# A minibinder for an Exiguobacterium cyclase/dehydrase

The starting design is an 84-residue helical minibinder that sits against the strands of its target, a cyclase/dehydrase from Exiguobacterium.

Target sequence: MNRFYSETKVPATKDQAWFFLSDAKALTGMTTFPKVQTIGDTRTYAGNTIQLKVGVPPFFVKWDSIIPMVGKDAFVDVGVKVPFPFSAWCHTHRVEERPDGVYMIDDLIYKSYLPKVLVDLFILKPMFQQRKQAILHHFSS

Starting binder: DDDDDDDDEAGFTPSQLIKFRKAKFRLKFVLEEGGLEAKNKRNLIRYIIGYIMKNYGSAVWAAASRLRDNLLAEVDADDADDDN

Predicted complex (target, then binder):
């Protein structure tokens, strides 16, 4: 079991942060490399399949996940079709209100065909750093 | 433990075999490691098996149904222990 954890303190209320997560299109629309295209319904509700194409034109791979639960402060997406190097993907999205502010949390449990150190350094860290910057940009506008 | 399901897969195309085994692996991984509450595990099982049945062809339906039933029984057994 491999774990990757990222948190972002946001200048927003808990409700604003939670609303941002209500549709995957908002965050995926902010990424520029690799390019992310959405297919179909991108709303965050239990039972939805989130369908993405990820890559650089004309070369895209599918990334499909299912949302098994949407709770008060968290939801989970589980990969049903995931690109190499991933073989399993379970991503918990959570919003926490702490004494010093509101945090958006990404808690990933995964398996991969490559060693954890390489996947974290070359794939996940850059990916979640871009996600963090997109989130901060959104709330600073 | 004679829970090898190769017989369940006898009618699969090579593509169906690969897809089904990958989906089964991913589902079991998340059920074991994902830290989900029992009700959310049941939902995950139902949604993933539904995805398999919808997208992998009718040849997988019997195997997918048995996998669903087996996994739900495991979750129910674990949940009963926790409620005691």
């Amino acid at each position: 079991m491999n774990r990757f954890y990222s948190e972002t303190k946001v200048p927003a209320t808990k409700d604003q942060a939670w609303f941002f997560l209500s549709d995957a299109k908002a965050l995926t629309g902010m990424t520029t490399f690799p390019k992310v295209q959405t297919i179909g319904d991108t709303r965050t509700y239990a039972g939805n399949t989130i369908q993405l194409k990820v890559g650089v034109p004309p070369f895209f791979v599918k990334w499909d996940s299912i949302i098994p639960m949407v709770g008060k402060d968290a939801f989970v997406d589980v990969g049903v079709k995931v690109p190499f190097p991933f073989s399993a993907w379970c991503h918990t999205h959570r919003v926490e209100e702490r004494p010093d502010g509101v945090y958006m949390i990404d808690d990933l449990i995964y398996k991969s065909y490559l060693p954890k150190v390489l996947v974290d350094l070359f794939i996940l860290k850059p990916m979640f750093q871009q996600r963090k910057q997109a989130i901060l940009h959104h709330f600073s506008s | 433990d004679d829970d090898d399901d190769d017989d369940d897969e006898a009618g699969f195309t090579p593509s169906q075999l690969i897809k089904f085994r990958k989906a089964k692996f991913r589902l079991k991984f998340v059920l074991e490691e994902g830290g989900l509450e029992a009700k959310n595990k049941r939902n995950l099982i139902r949604y993933i098996i539904g995805y398999i049945m919808k997208n992998y062809g009718s040849a997988v339906w019997a195997a997918a149904s048995r996998l669903r039933d087996n996994l739900l029984a495991e979750v129910d057994a674990d949940d009963a222990d926790d409620d005691n």

The binder's second and third helices and their connecting loop cover a largely hydrophobic surface, with hydrogen bonds from binder residues Arg26 and Tyr51. Every structure and effect on binding here comes from computation, not experiment. Each variant is compared with the parent sequence, the best design up to that point.

## The helix pair and its connecting loop

Binder Arg26 hydrogen-bonds to the backbone of target Val80 and Ser87, Val30 touches target Val78 and Cys90, Leu36 meets target Val76, and Tyr51 engages target Asp64, Ile66 and Val80. Should we worry about putting leucine in place of Arg26, asparagine in place of Val30, valine in place of Leu36 and arginine in place of Tyr51?

Yes, binding is predicted to worsen greatly. No reliable bound structure emerges, and no single mutation can be blamed.

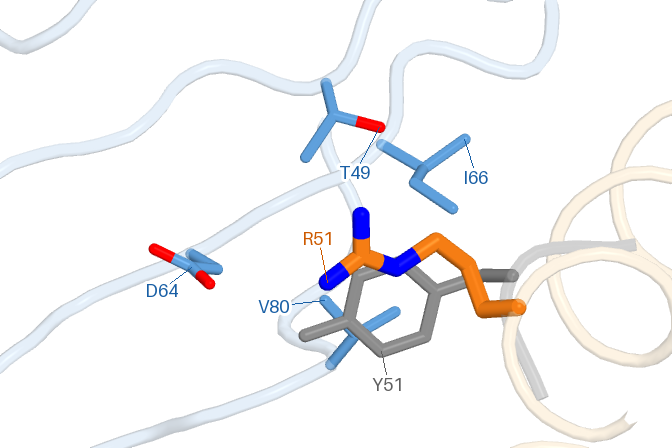
Arginine (orange) in place of Tyr51 (gray), overlaid on the parent's pose, with target Thr49, Asp64, Ile66 and Val80 (blue). In every panel, a dashed line is a polar contact in that particular model; some don't hold up in repeat predictions, and the text doesn't count them.

Gly34, in the binder's loop, grazes target Cys90 and Ile109. Does isoleucine in place of Gly34 make a better binder?

No, it is predicted to be a far poorer one. Isoleucine rests against both residues, but its branched bulk may crowd the site or strain the loop.

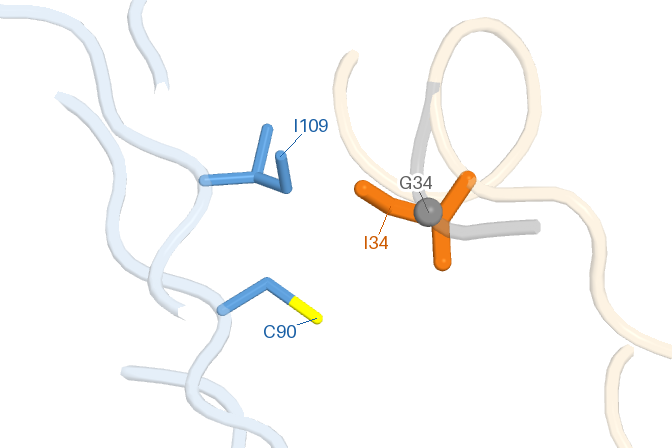
Isoleucine in place of Gly34, with target Cys90 and Ile109.

Asn40, on the binder's third helix, touches target Met69. Would histidine in place of Asn40 give the target a stronger partner?

Yes, a stronger partner is predicted, and this variant becomes the parent sequence. His40 also touches Met69, so the contacts alone do not explain the gain. Its ring may fit better against the methionine.

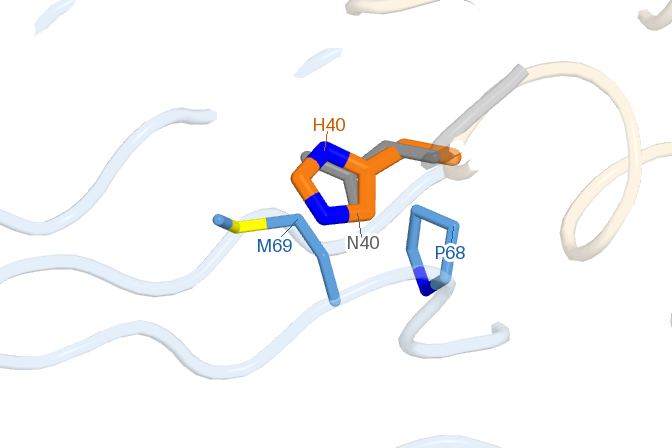
Histidine in place of Asn40, with target Pro68 and Met69.

## The helix faces against the strands

Binder Tyr51 now lies against target Thr49, Ile66 and Val80 and hydrogen-bonds to Asp64. Is glutamate in place of Tyr51 cause for concern?

Yes, predicted binding falls sharply, and the binder cannot be placed with confidence. Glutamate probably sacrifices the ring's packing while bringing a negative charge near target Asp64.

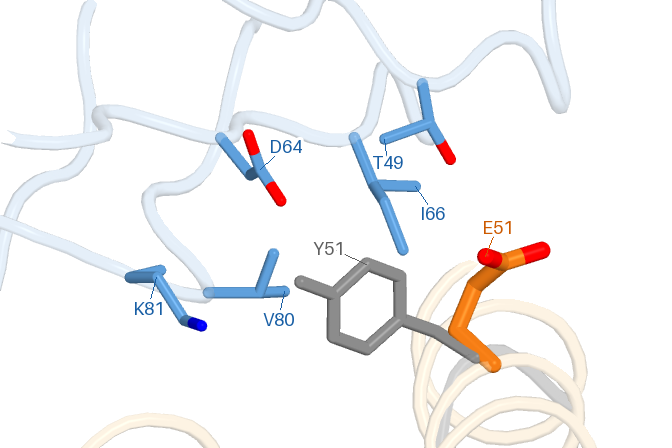
Glutamate in place of Tyr51, overlaid on the parent's pose, with target Thr49, Asp64, Ile66, Val80 and Lys81.

Binder Leu44 rests on target Pro68 and Val78. Is the variant with phenylalanine in place of Leu44 a better binder?

No, it is modelled as much poorer. Phenylalanine reaches the same residues, so the cause is not evident, though its larger, rigid ring may fit the space badly.

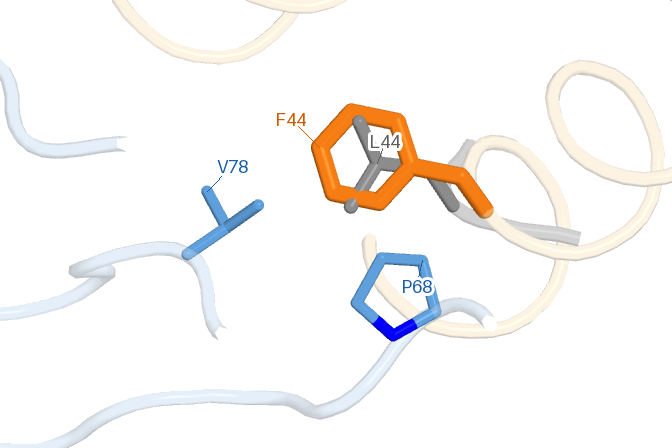
Phenylalanine in place of Leu44, with target Pro68 and Val78.

Binder Arg26 engages target Val80, Ser87 and Ala88, Val30 meets target Val78 and Cys90, Glu33 touches target Met1, and Tyr47 covers target Ala46, Gly47, Ile66 and Pro68. Does the target gain a stronger partner with tryptophan in place of Arg26, isoleucine in place of Val30, phenylalanine in place of Glu33 and isoleucine in place of Tyr47?

No, a far weaker one is expected. There is no trustworthy complex to inspect, and the four effects cannot be separated.

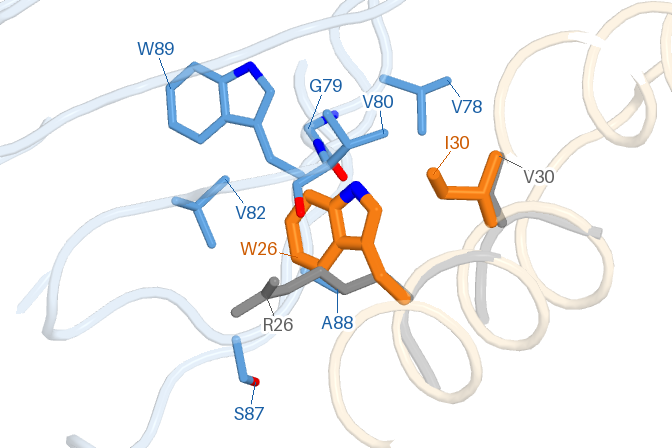
Tryptophan in place of Arg26 and isoleucine in place of Val30, overlaid on the parent's pose, with target Val78, Val80, Ser87 and Ala88.

Binder Arg26 hydrogen-bonds to the target backbone at Val80 and Ser87 and leans on Ala88. Might glutamate in place of Arg26 harm binding?

Yes, binding is predicted to worsen. Glutamate keeps only the Ala88 contact, while binder Phe25 loses target Ser87 and binder Phe29 loses target Met1. A short, negative side chain probably sits poorly beside backbone carbonyls and nonpolar groups.

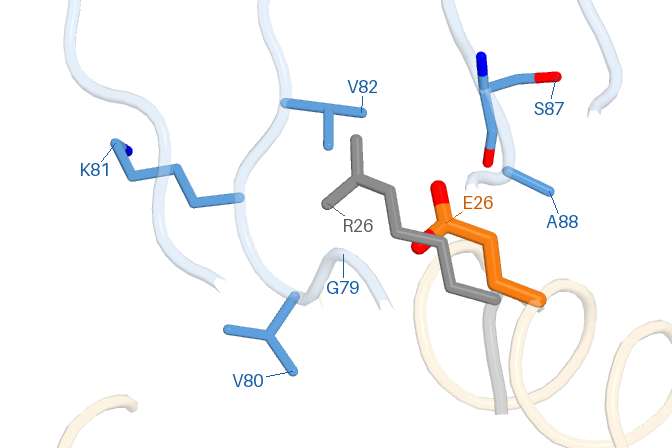
Glutamate in place of Arg26, with target Val80, Val82, Ser87 and Ala88.

Binder Tyr51 offers its hydroxyl to target Asp64 while touching Thr49, Ile66 and Val80. Does phenylalanine in place of Tyr51 improve on the parent sequence?

No, it is computed to be a poorer binder. The ring stays on target Ile66 and Val80, but the Asp64 bond and Thr49 contact vanish, and binder Ile48 loses target Val80. Since only the hydroxyl is removed, that group likely helps anchor the helix.

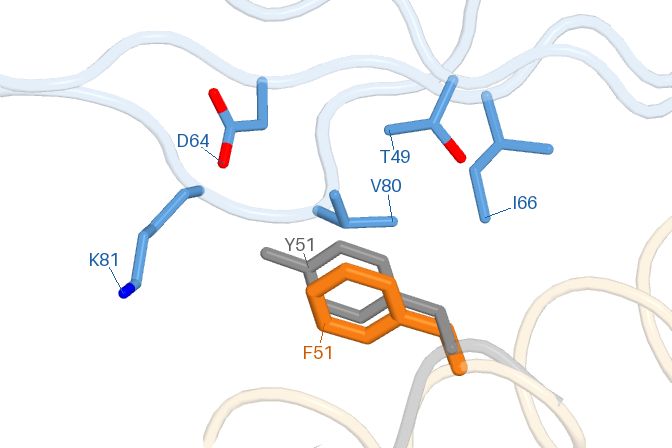
Phenylalanine in place of Tyr51, with target Thr49, Asp64, Ile66 and Val80.

## The loops and the periphery

Ala10, in a binder loop, has no lasting contact with the target. Would glutamate in place of Ala10 make a stronger partner?

No, an equivalent one is predicted, and the parent sequence stands. Glutamate also stays clear of the target, which likely explains the result.

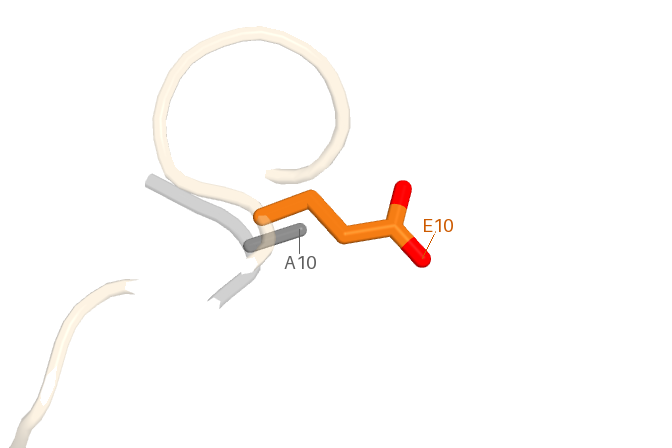
Glutamate in place of Ala10, with no target residue close enough to draw.

Binder Gly34 only brushes target Cys90 and Ile109. Should serine in place of Gly34 worry us?

No, it is predicted to enhance binding, and it joins the parent sequence. Serine touches those residues just as lightly, so new packing is not the evident cause. It may steady the loop without the bulk of isoleucine.

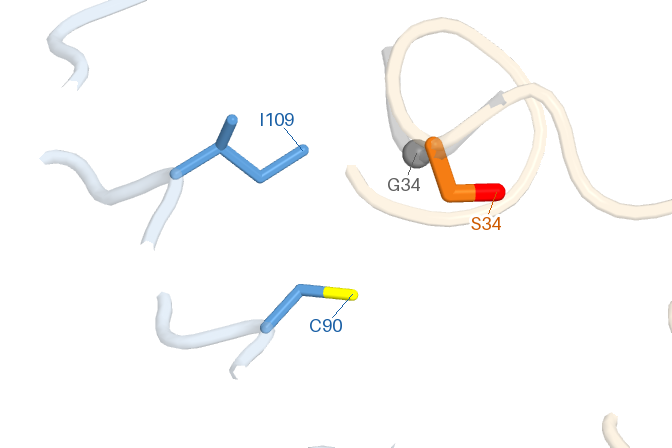
Serine in place of Gly34, with target Cys90 and Ile109.

Asp83, on the binder's fourth helix, makes no persistent target contact. Is the binder better with serine in place of Asp83?

No, the two are predicted to be on par, and Asp83 stays. Serine finds no partner either, so the position probably matters little.

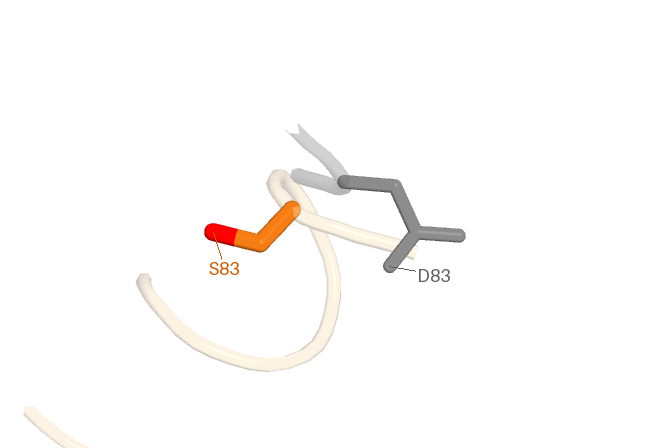
Serine in place of Asp83, with no target residue close enough to draw.

## The second helix and positions beyond it

Binder Val30 touches target Val78 and Cys90, and Glu33 touches target Met1, while binder Lys24 and Val60 lack stable target contacts. Do arginine in place of Lys24, alanine in place of Val30, phenylalanine in place of Glu33 and threonine in place of Val60 yield a stronger partner?

Yes, a stronger one is predicted, and all four enter the parent sequence. Ala30 keeps only target Val78, Phe33 lies on target Met1, and Arg24 and Thr60 remain unengaged. Binder Arg26 gains target Val82, Leu36 gains target Pro68 and Val76, and Ile48 loses target Val80. Alanine may let the helix settle closer, and phenylalanine may suit methionine, but neither mutation is tested alone.

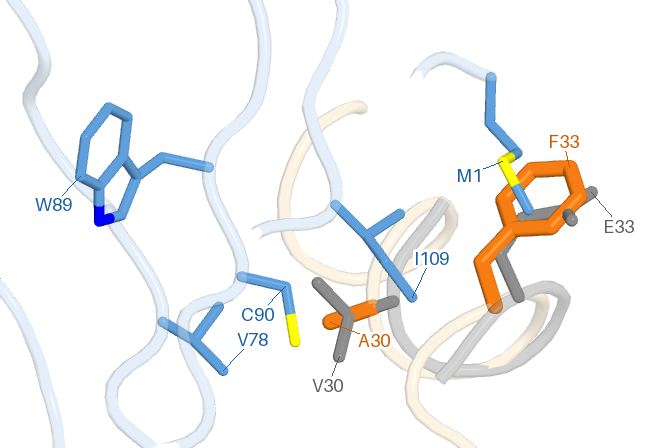
Alanine in place of Val30 and phenylalanine in place of Glu33, with target Met1, Val78, Cys90 and Ile109.

Binder Arg26 now lies along target Val80 and Val82, still bonded to the backbone of Val80 and Ser87. Is methionine in place of Arg26 a threat to binding?

No, predicted binding is about unchanged, and the parent sequence keeps arginine. Methionine nestles against target Val80, Val82 and Ser87 without the hydrogen bonds, and binder Ile48 loses target Ile66. Packing by a long, flexible side chain apparently compensates.

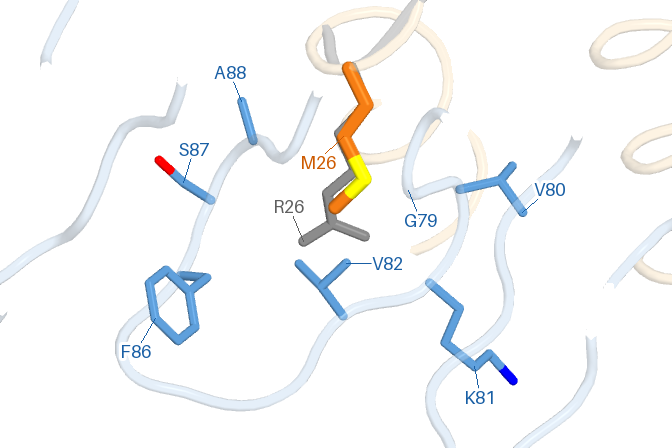
Methionine in place of Arg26, with target Val80, Val82, Ser87 and Ala88.

Binder Phe25 touches target Ser87, Arg26 engages target Val80, Val82 and Ser87, Ala30 meets target Val78, and His40 meets target Met69. Does a better binder result from lysine in place of Phe25, alanine in place of Arg26, valine in place of Ala30 and glutamine in place of His40?

No, a far poorer one is predicted, with no dependable docking arrangement. Losing two rings and arginine's reach may remove too much packing, though each mutation's share is unknown.

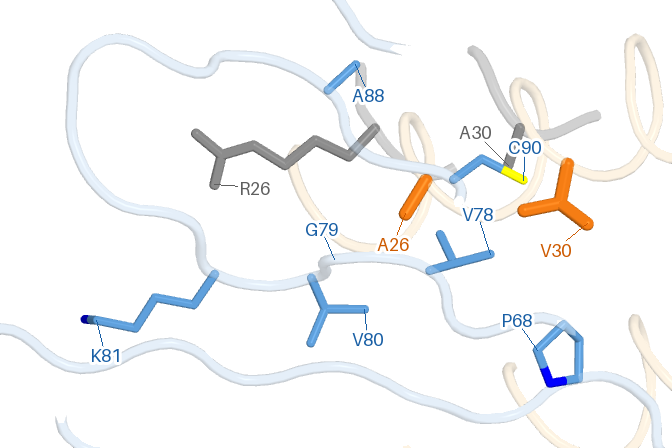
Alanine in place of Arg26 and valine in place of Ala30, overlaid on the parent's pose, with target Val78, Val80, Ala88 and Cys90.

Asp6, on the binder's first helix, has no consistent target contact. Would glutamate in place of Asp6 give the target a stronger partner?

No, an equivalent one is expected, and Asp6 stays. Glutamate keeps the charge and likewise misses the target, which probably accounts for this.

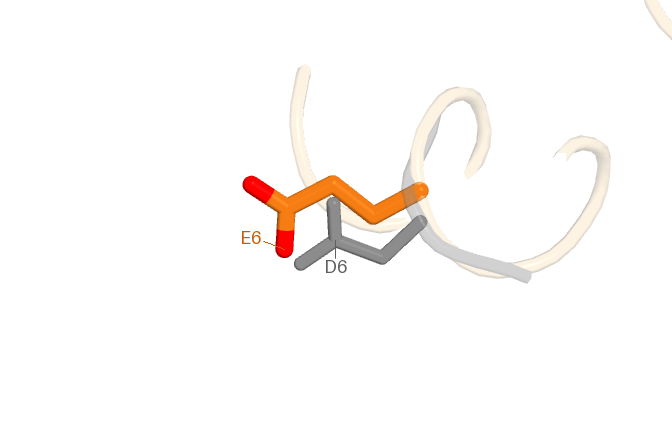
Glutamate in place of Asp6, with no target residue close enough to draw.

Binder Lys22 skims target Tyr113, Arg26 engages target Val80, Val82 and Ser87, Phe29 contacts target Met1, Ala88, Ile109, Tyr110 and Lys111, and Ile48 touches target Ile66. Should we be wary of histidine in place of Lys22, lysine in place of Arg26, valine in place of Phe29 and leucine in place of Ile48?

Yes, binding is predicted to worsen greatly, and the binder's placement becomes uncertain. Valine could plausibly leave much of Phe29's broad patch uncovered, but the other mutations may also contribute.

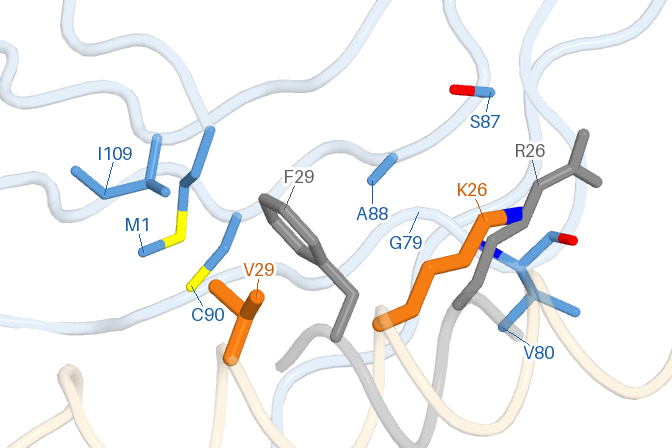
Lysine in place of Arg26 and valine in place of Phe29, with target Met1, Val80, Ser87, Ala88 and Ile109.

## The whole interface

The best design carries Arg24, Ala30, Phe33, Ser34, His40 and Thr60. It is predicted to bind far better than the starting design, through a confidently modelled interface.

Final binder: DDDDDDDDEAGFTPSQLIKFRKARFRLKFALEFSGLEAKHKRNLIRYIIGYIMKNYGSATWAAASRLRDNLLAEVDADDADDDN

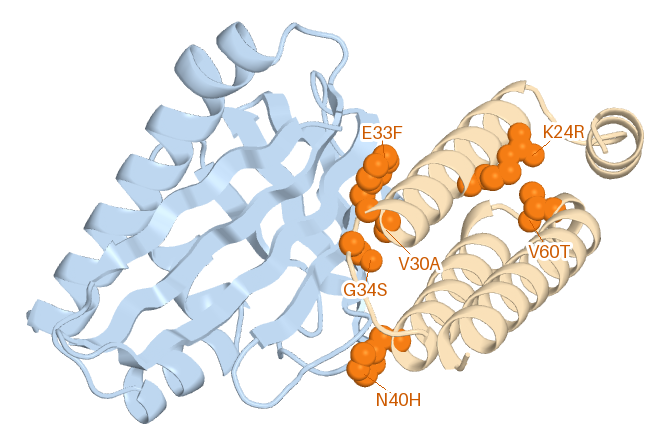
The final complex, with the target pale blue, the binder pale orange and side chains that differ from the start as orange spheres.

The predictions favor two helices presenting mostly nonpolar faces to the target's strands. On the binder's third helix, they favor tyrosine at 51, with its hydroxyl toward target Asp64, leucine over phenylalanine at 44, and histidine at 40 beside target Met69. Binder Phe29 and Tyr47 provide broad aromatic contacts, although neither is changed alone.

Binder position 26 appears to want a long side chain, arginine or methionine, along target Val80 and Val82. Position 34 does best with a small serine, while Ala30 and Phe33 are supported only as part of a group of mutations.

The predictions argue against glutamate at binder positions 26 or 51, branched bulk at 34, a large ring at 44 and removal of Tyr51's hydroxyl. Single mutations away from the interface leave computed binding about where it is.